# A nanobody against an archaeal pleckstrin homology domain

A binder at this site must combine several kinds of chemistry: hydrogen bonds to an exposed strand, packing against aromatic rings, and accommodation of nearby acids and lysines. The target is a bacterial pleckstrin homology domain-containing protein from Archaea. All structures and binding effects described here are computed, and none has been measured.

Target: MDMGFFSKNDIRMEEDAFIFKSKYFSYEIPYTDIKDVKLRDDIDLGRMITGTSGALSHYGNFKNDDYGSYDVIFHVTAKLLIVLEFGEEKHVVFNMGNVESTKDFYKKLKGKARLL

Starting nanobody: QVQLVESGGGLVQAGGSLRLSCAASGRYFSPIIMGWFRQAQGKEREFVATIILYDGKTYYTNSVKGRFTISRDDATNTVYLQMNSLKPEDTAIYYCAARVYGFGSPLRSPSEVDYWGQGTQVTVSS

Computed backbone of the complex, before any changes:
């Protein structure tokens, strides 16, 4: 695992917004702009535009047929992904490094975005 | 979409100082690289300074090294250009520039810029 990977990526919930940052992009997404949050077992990752893609993790900008241009931060070993849709058909895809943390984050994020 | 708003331009005598500010705002996105370009009357827009926001590295065109400093305020999404020891040849419209997406070299060419500010006039009298 690249020592700089975790120190440069920031996925967290603030009081009013979801924070999703790396060296390739910087998002602050108000909960009121989140349209949908889904759990997925996998995705078609597609083509990497700019980023880091290795055996254990992917982060950066990608493009596929399902989401178009979208951004990711996830570990491949967790086998569970959160797909967040916001604004006008924009997507980010991530996990929290393991299945249980990903499920917990998903539940909290849906609650803050008031999606049921 | 990101909006960039410059301020701090004006008229100053040679040897003086000015501090330019650029506030970045946008819905969802913040810049990952910001910088300053300038355009003197009758000339093309040229690179002045760049800061890479994720690691703080800075880059300058040779004619301003030692006199100009680019810096940032993470709390307010604002970058600054401190311009000291100003010379008449520094007279130009100064433009804030931003890249919001991707990874690459510092902003050194206008073609690498995703968003521009409106520009602020700096005039240095002799």
């Amino acid at each position: 695992m690249d020592m700089g990977f975790f120190s440069k990526n920031d996925i967290r919930m603030e009081e009013d917004a979801f924070i999703f940052k790396s060296k390739y992009f910087s998002y602050e997404i108000p909960y009121t702009d989140i349209k949908d949050v889904k759990l997925r077992d996998d995705i078609d990752l597609g083509r990497m535009i700019t980023g880091t893609s290795g055996a254990l993790s992917h982060y950066g900008n990608f493009k596929n047929d399902d989401y178009g241009s979208y951004d990711v931060i996830f570990h491949v070993t967790a086998k569970l992904l959160i797909v967040l849709e916001f604004g006008e058909e924009k997507h980010v895809v991530f996990n929290m490094g393991n299945v249980e943390s990903t499920k917990d984050f998903y539940k909290k994020l849906k609650g803050k975005a008031r999606l049921l | 979409q990101v909006q960039l708003v410059e301020s701090g331009g004006g008229l100053v005598q040679a040897g003086g100082s000015l501090r330019l500010s650029c506030a970045a705002s946008g819905r969802y996105f913040s810049p990952i690289i910001m910088g300053w370009f300038r355009q003197a009357q009758g000339k093309e827009r040229e690179f002045v300074a760049t800061i890479i926001l994720y690691d703080g590295k800075t880059y300058y065109t040779n004619s301003v090294k030692g006199r100009f400093t680019i810096s940032r305020d993470d709390a307010t999404n604002t970058v600054y250009l401190q311009m000291n020891s100003l010379k008449p040849e520094d007279t130009a419209i100064y433009y804030c520039a931003a890249r919001v997406y991707g990874f690459g070299s510092p902003l050194r060419s206008p073609s690498e810029v995703d968003y521009w500010g409106q520009g602020t006039q700096v005039t240095v009298s002799s």

Numbering runs sequentially along each chain, without an antibody scheme. All mutations are in the nanobody, and each variant is made from and compared with the baseline, the best design up to that point.

Initially, the nanobody's CDR1 loop pairs its backbone with target Ser26 and Glu28, CDR2 rests on target Lys23, and CDR3 reaches target Tyr24, Asn61 and Asp71.

## The strand around target Tyr27

With tyrosine in place of Phe29 and arginine in place of Val100, the nanobody is predicted to bind better. Val100 has no stable contact, whereas arginine forms a salt bridge with target Asp71 and a hydrogen bond to target Tyr27. The ring at 29 stays on target Tyr27 but leaves target Lys90, which binder Tyr28 picks up. The new charge pair is a plausible source of the gain, although neither mutation is tested alone. This variant becomes the baseline.

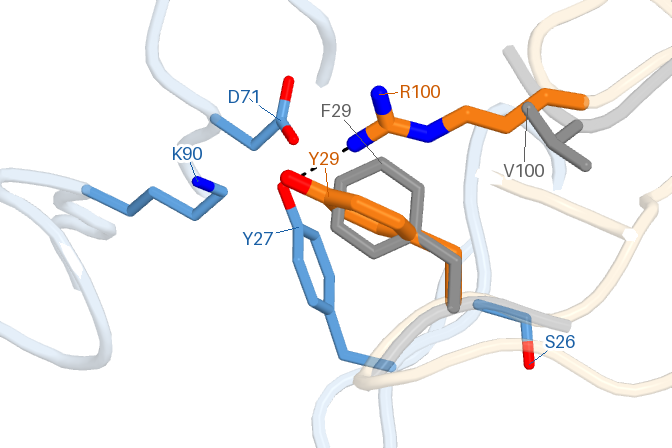
Tyrosine in place of Phe29 and arginine in place of Val100 near target Tyr27, Asp71 and Lys90, with old side chains gray, new ones orange and target residues blue. The close-ups each come from a single predicted structure, whose polar contacts are dashed; a bond that most other predictions lack is treated as absent in the text.

Predicted affinity falls with phenylalanine in place of both Tyr29 and Arg100. Position 29 still packs against target Tyr27, but Phe100 only grazes target Tyr24 and Phe25. The arginine's bonds vanish, and binder Tyr101 also lets go of target Asp71, suggesting that a ring cannot replace the charge.

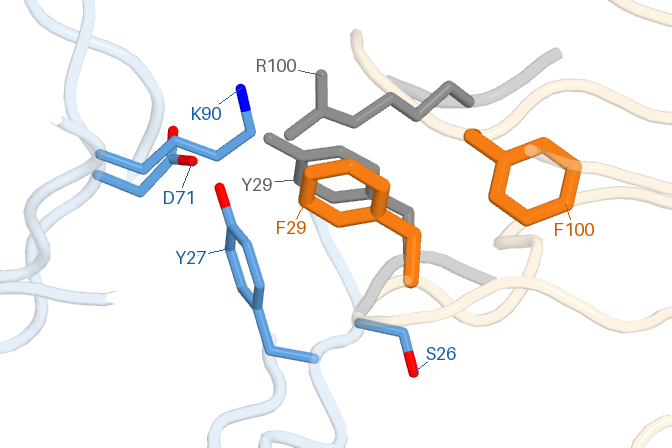
Phenylalanine in place of Arg100 and Tyr29, beside target Tyr27, Asp71 and Lys90.

## CDR1 and the turn at target Tyr24

Phenylalanine in place of Tyr29, together with alanine in place of Ile32, is predicted to bind far worse. No reliable pose emerges. Since earlier designs dock with Phe29, suspicion falls on alanine, which is probably too short to reproduce isoleucine's packing against target Tyr24 and Phe25.

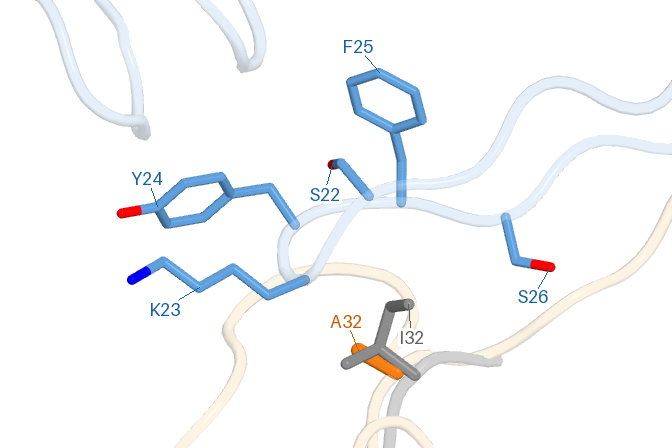
Alanine in place of Ile32, laid onto the baseline pose near target Tyr24 and Phe25.

A variant with leucine in place of Tyr28 and asparagine in place of Ile32 is much less likely to bind, by the model, which cannot place it with confidence. In the baseline, Tyr28 lies against target Ile29, Pro30, Asp33, Phe86, Gly87 and Lys90. Leucine offers less surface for that patch, while asparagine brings a polar group to the aromatic turn. Either could be responsible.

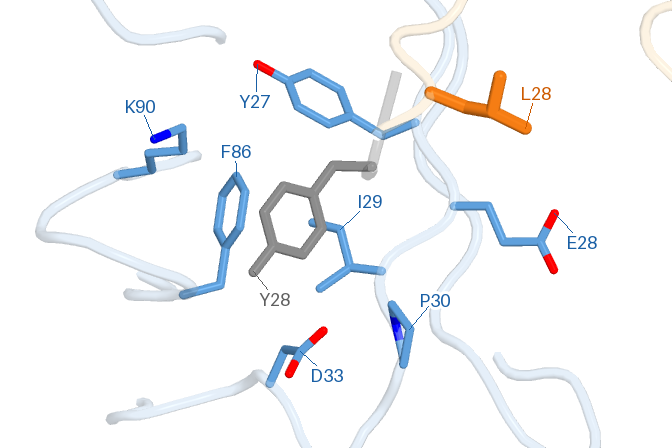
Leucine in place of Tyr28, overlaid on the baseline pose near target Pro30, Asp33 and Phe86.

Glutamate in place of Tyr29 and proline in place of Gly102 come out behind in the prediction. Glu29 still leans on target Tyr27. Pro102 packs against target Tyr24 but loses glycine's backbone hydrogen bond to it, as might be expected of a residue with no amide hydrogen. Binder Phe103 shifts from target Lys23 and Tyr24 to target Thr50.

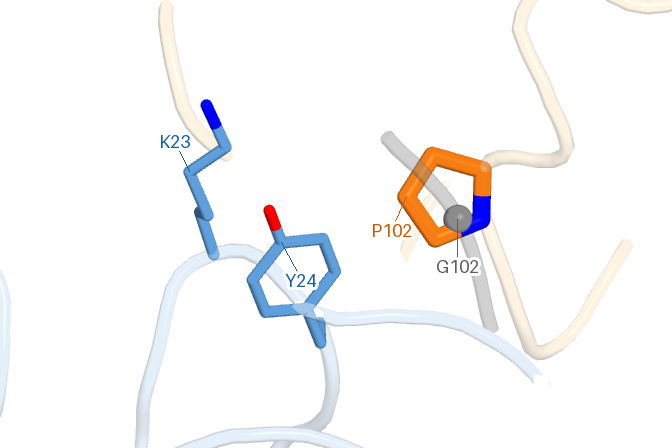
Proline in place of Gly102, next to target Lys23 and Tyr24.

Combining glutamate in place of Tyr29 with serine in place of Ile32 is predicted to destabilize the complex severely. The binding position becomes uncertain. Glu29 allows docking in the preceding variant, so the likelier cause is again the loss of isoleucine against target Tyr24 and Phe25.

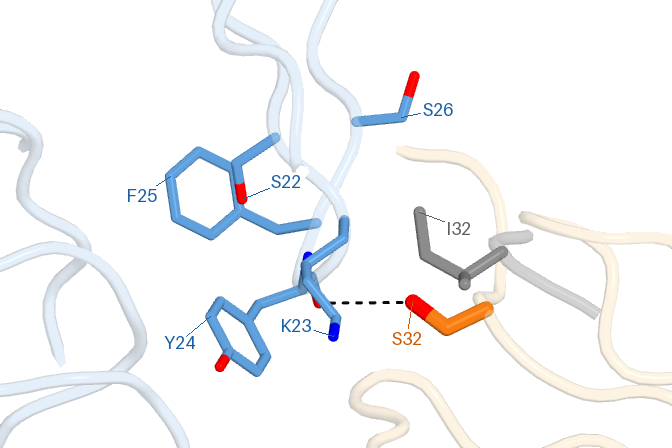
Serine in place of Ile32, near target Tyr24 and Phe25.

## CDR3 between target Asp71 and Thr50

With glutamine in place of Ser30 and lysine in place of Tyr101, predicted affinity is essentially unchanged. Gln30 keeps the backbone bond to target Ser26 and adds packing there. Lys101 still lies against target Phe25 and Asn61 but lacks tyrosine's hydrogen bonds to target Asn61 and Asp71, and binder Arg100 loses its bonds too. The contacts do not explain why these losses cost so little. The baseline stays.

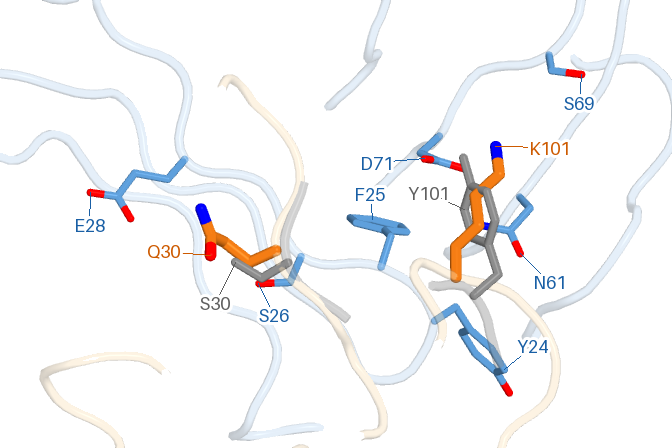
Lysine in place of Tyr101 and glutamine in place of Ser30, with target Phe25, Ser26, Asn61 and Asp71.

The nanobody is predicted to bind worse with aspartate in place of both Tyr101 and Gly102. Asp101 gives up tyrosine's packing and hydrogen bonds and sits close to target Asp71, where the like charges probably repel. Asp102 loses the backbone bond to target Tyr24 and only brushes the nearby surface.

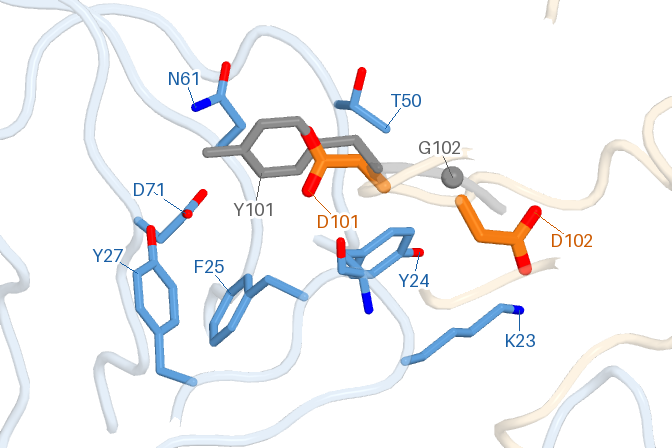
Aspartate in place of Tyr101 and Gly102, near target Tyr24, Asn61 and Asp71.

Predicted affinity rises sharply with tryptophan in place of Gly102 and alanine in place of Ser105. Trp102 keeps the backbone bond to target Tyr24, packs against target Lys23 and Tyr24, and adds a hydrogen bond to target Thr50 that involves backbone. Binder Phe103 moves over to target Ile49 and Thr50. Position 105 has no lasting contact before or after, so the broad indole ring is the likelier contributor, though it is not tested alone. Both mutations join the baseline.

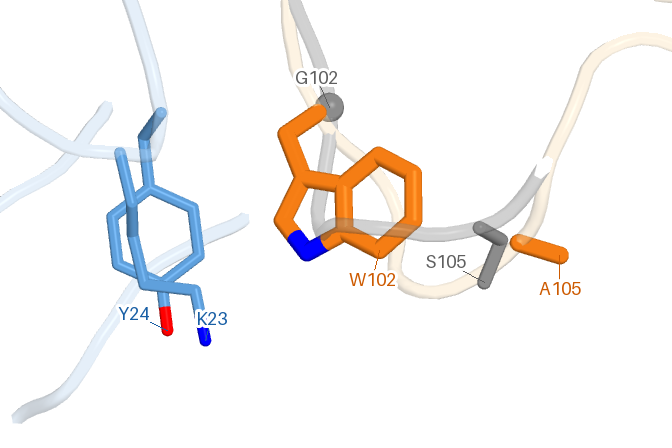
Tryptophan in place of Gly102 and alanine in place of Ser105, with target Lys23 and Tyr24.

## Contacts at target Asp33, Lys23 and Asn61

Asparagine in place of Tyr28 and leucine in place of Tyr54 leave the nanobody far behind in the prediction. No dependable pose is found. The mutations remove the ring on the patch around target Phe86 and the ring that packs against target Ser22 and Lys23 while hydrogen bonding to the backbone of target Lys8. Their effects cannot be separated.

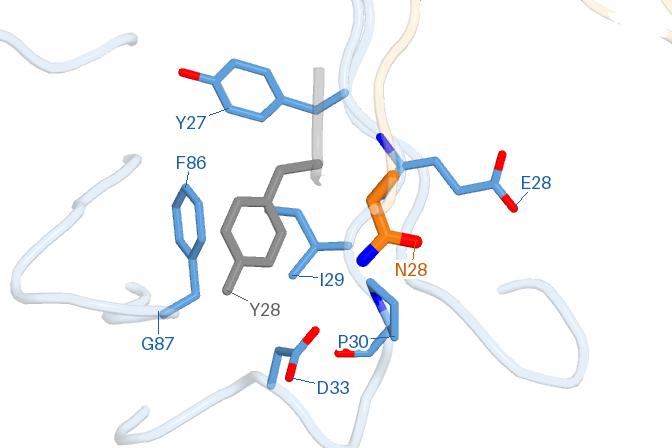
Asparagine in place of Tyr28, laid onto the baseline pose near target Pro30, Asp33 and Phe86.

With serine in place of Arg27 and phenylalanine in place of Tyr101, binding is predicted to be much worse. Serine does not replace the salt bridge to target Asp33. Phe101 stays on target Phe25 and Asn61 but has no hydroxyl for bonding to target Asn61 and Asp71.

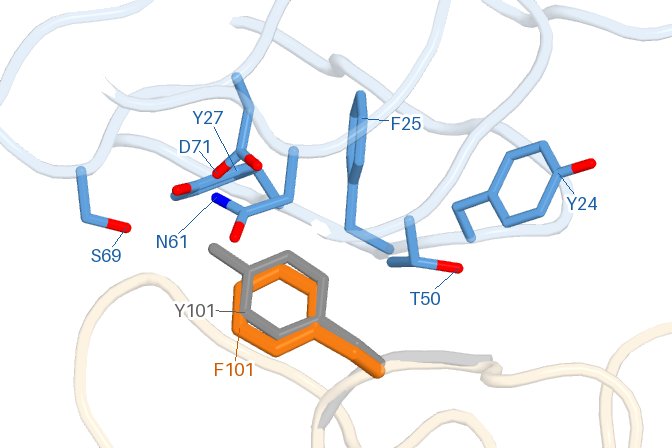
Phenylalanine in place of Tyr101, near target Phe25, Asn61 and Asp71.

Isoleucine in place of Arg27, again with phenylalanine in place of Tyr101, also brings a steep fall in predicted affinity. The same salt bridge and hydrogen bonds disappear, and binder Ile32 slips off target Tyr24. A new hydrogen bond from binder Tyr28 to target Asp33 apparently does not compensate. Because this variant and the previous one share Phe101, neither isolates the value of Arg27.

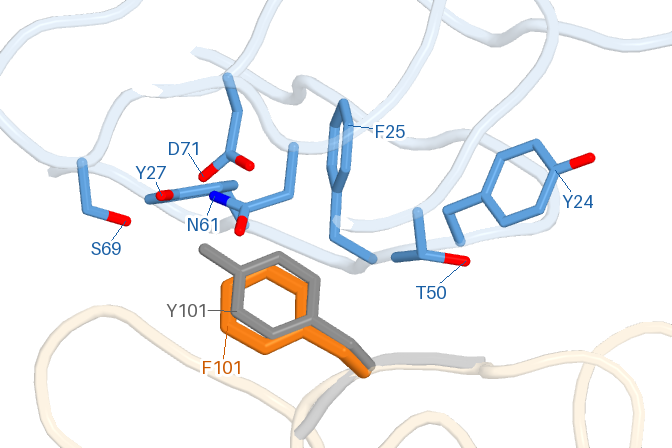
Phenylalanine in place of Tyr101 in the Ile27 variant, with target Phe25, Asn61 and Asp71.

The model rates isoleucine in place of Tyr28 and methionine in place of Tyr29 as far less likely to bind. It finds no convincing pose once these rings leave target Phe86, Tyr27 and Lys90. Position 29 can lose its ring and still dock, as Glu29 shows, so position 28 is the stronger suspect.

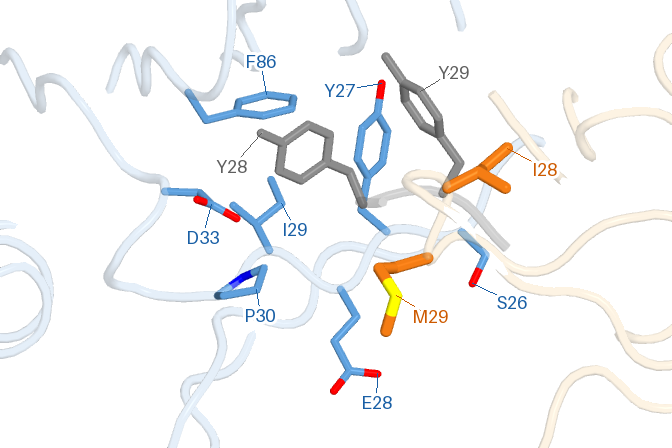
Isoleucine in place of Tyr28 and methionine in place of Tyr29, overlaid on the baseline pose near target Tyr27, Pro30 and Phe86.

Serine in place of Tyr54 and arginine in place of Tyr101 are predicted to destabilize the complex greatly. Ser54 scarcely reaches target Lys23. Arg101 gains a salt bridge with target Asp71 but leaves target Phe25, and binder Trp102 and Phe103 both lose target Thr50. The added charge pair appears insufficient to offset these losses.

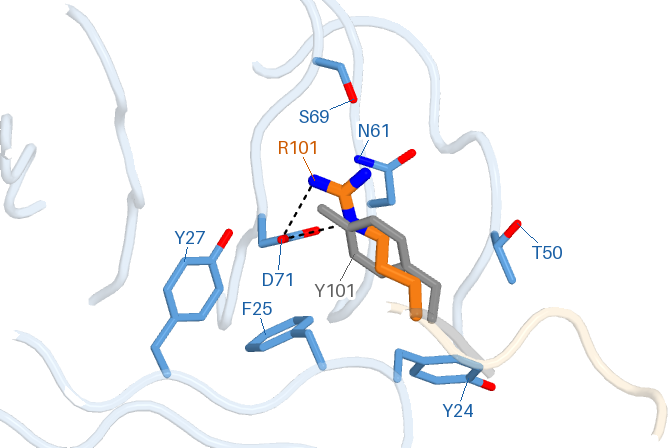
Arginine in place of Tyr101, near target Phe25, Thr50, Asn61 and Asp71.

## Target Ser26 and the surface around Asp71

A variant with isoleucine in place of Ser30 and serine in place of Lys57 comes out ahead in the prediction. Ile30 keeps the backbone bond to target Ser26 and adds packing against it, while binder Tyr28 loses touch with target Ile29 and Pro30. Position 57 stays out of steady contact. Isoleucine's preference for strands may help, but the cause is not isolated. This variant becomes the baseline.

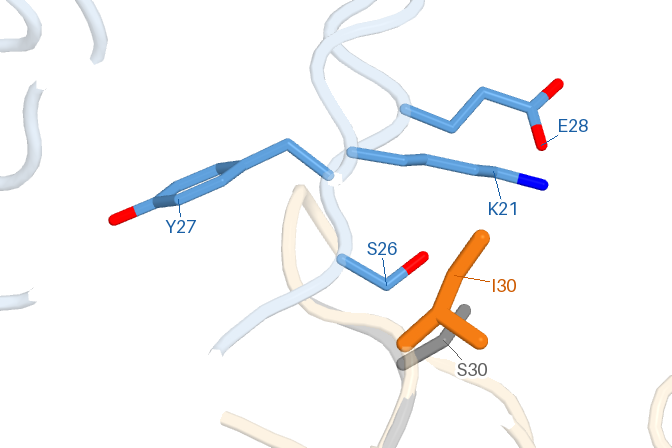
Isoleucine in place of Ser30, beside target Lys21, Ser26 and Glu28.

Predicted affinity drops a long way with glycine in place of Arg100 and tyrosine in place of Phe103. Glycine forfeits the bonds to target Tyr27 and Asp71 and may loosen the loop. Tyr103 keeps target Thr50 but loses target Ile49, a nonpolar neighbor that may suit the added hydroxyl poorly.

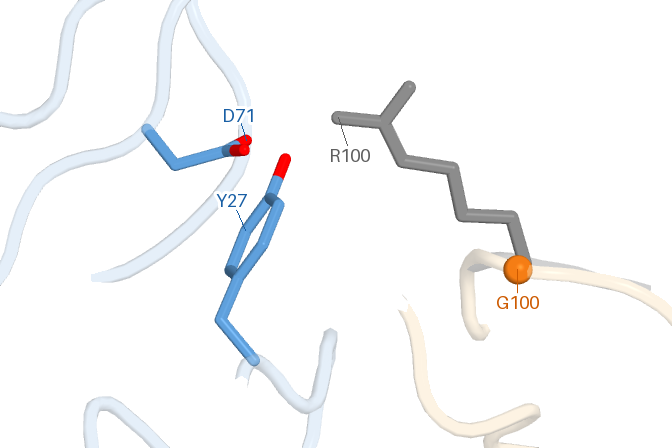
Glycine in place of Arg100, near target Tyr27 and Asp71.

Proline in place of both Arg27 and Arg100 is predicted to bind far worse. The salt bridges to target Asp33 and Asp71 are lost, and proline may also distort the loops. Binder Tyr101 takes over hydrogen bonding to target Tyr27, evidently without making up the difference.

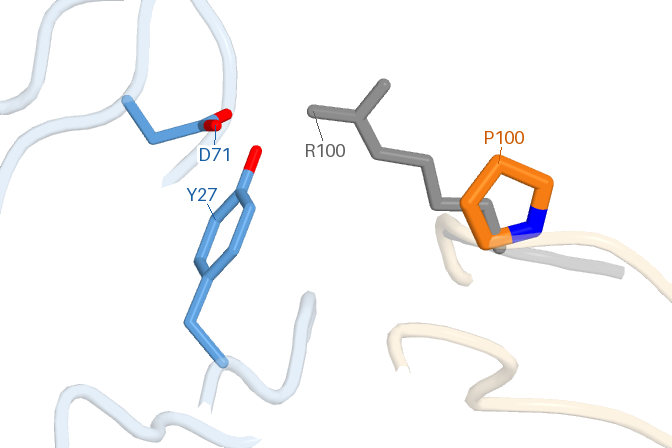
Proline in place of Arg100, near target Tyr27 and Asp71.

With tryptophan in place of Tyr29 and histidine in place of Tyr101, the nanobody comes out far behind in the prediction. Trp29 keeps its packing and gains a hydrogen bond to target Tyr27. His101 still bonds to target Asp71 but no longer to target Asn61, and binder Arg100 loses its bonds to target Tyr27 and Asp71. That disruption may contribute, although similar losses accompany Lys101 with little change in the prediction.

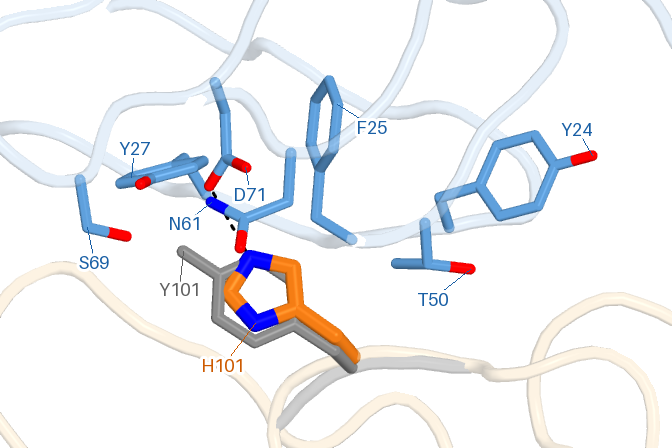
Histidine in place of Tyr101, near target Phe25, Asn61 and Asp71.

## What the predictions favor at this site

The best design carries Tyr29, Ile30, Ser57, Arg100, Trp102 and Ala105. It is predicted to bind far better than the starting nanobody, with a confidently modelled interface.

Final nanobody: QVQLVESGGGLVQAGGSLRLSCAASGRYYIPIIMGWFRQAQGKEREFVATIILYDGSTYYTNSVKGRFTISRDDATNTVYLQMNSLKPEDTAIYYCAARRYWFGAPLRSPSEVDYWGQGTQVTVSS

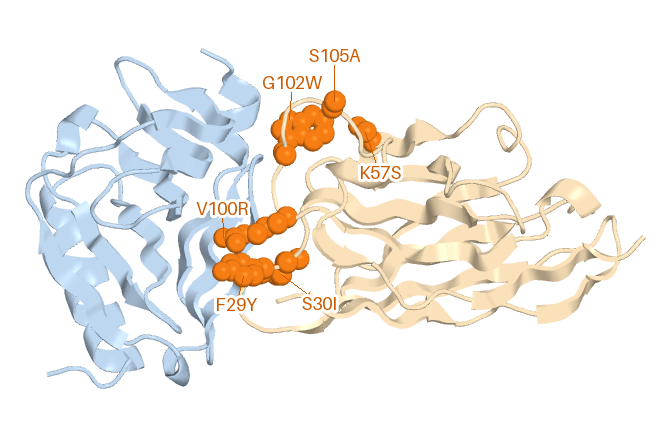
The final complex, with the target pale blue, the nanobody pale orange and side chains that differ from the start as orange spheres.

Because the mutations come in pairs, individual preferences remain inferences. In CDR1, the predictions favor backbone pairing with the target strand at binder positions 28 and 30, with a large ring at 28 against target Phe86 and a branched hydrophobic residue at 32 against target Tyr24 and Phe25. Tyrosine at 29 and isoleucine at 30 suit the strand, though both positions dock with other residues. In CDR2, tyrosine at 54 covers target Lys23.

The target's acids are best met by binder Arg27 at target Asp33, and by binder Arg100 and Tyr101 at target Asp71, with the tyrosine also bonding to target Asn61. At the turn, the predictions favor tryptophan at binder position 102, retaining its backbone bond to target Tyr24, and phenylalanine at 103 against target Ile49 and Thr50. They argue against small or polar residues at binder position 32, removal of the ring at 28 or 54, loss of either arginine, proline or aspartate at 102, and negative charge beside target Asp71.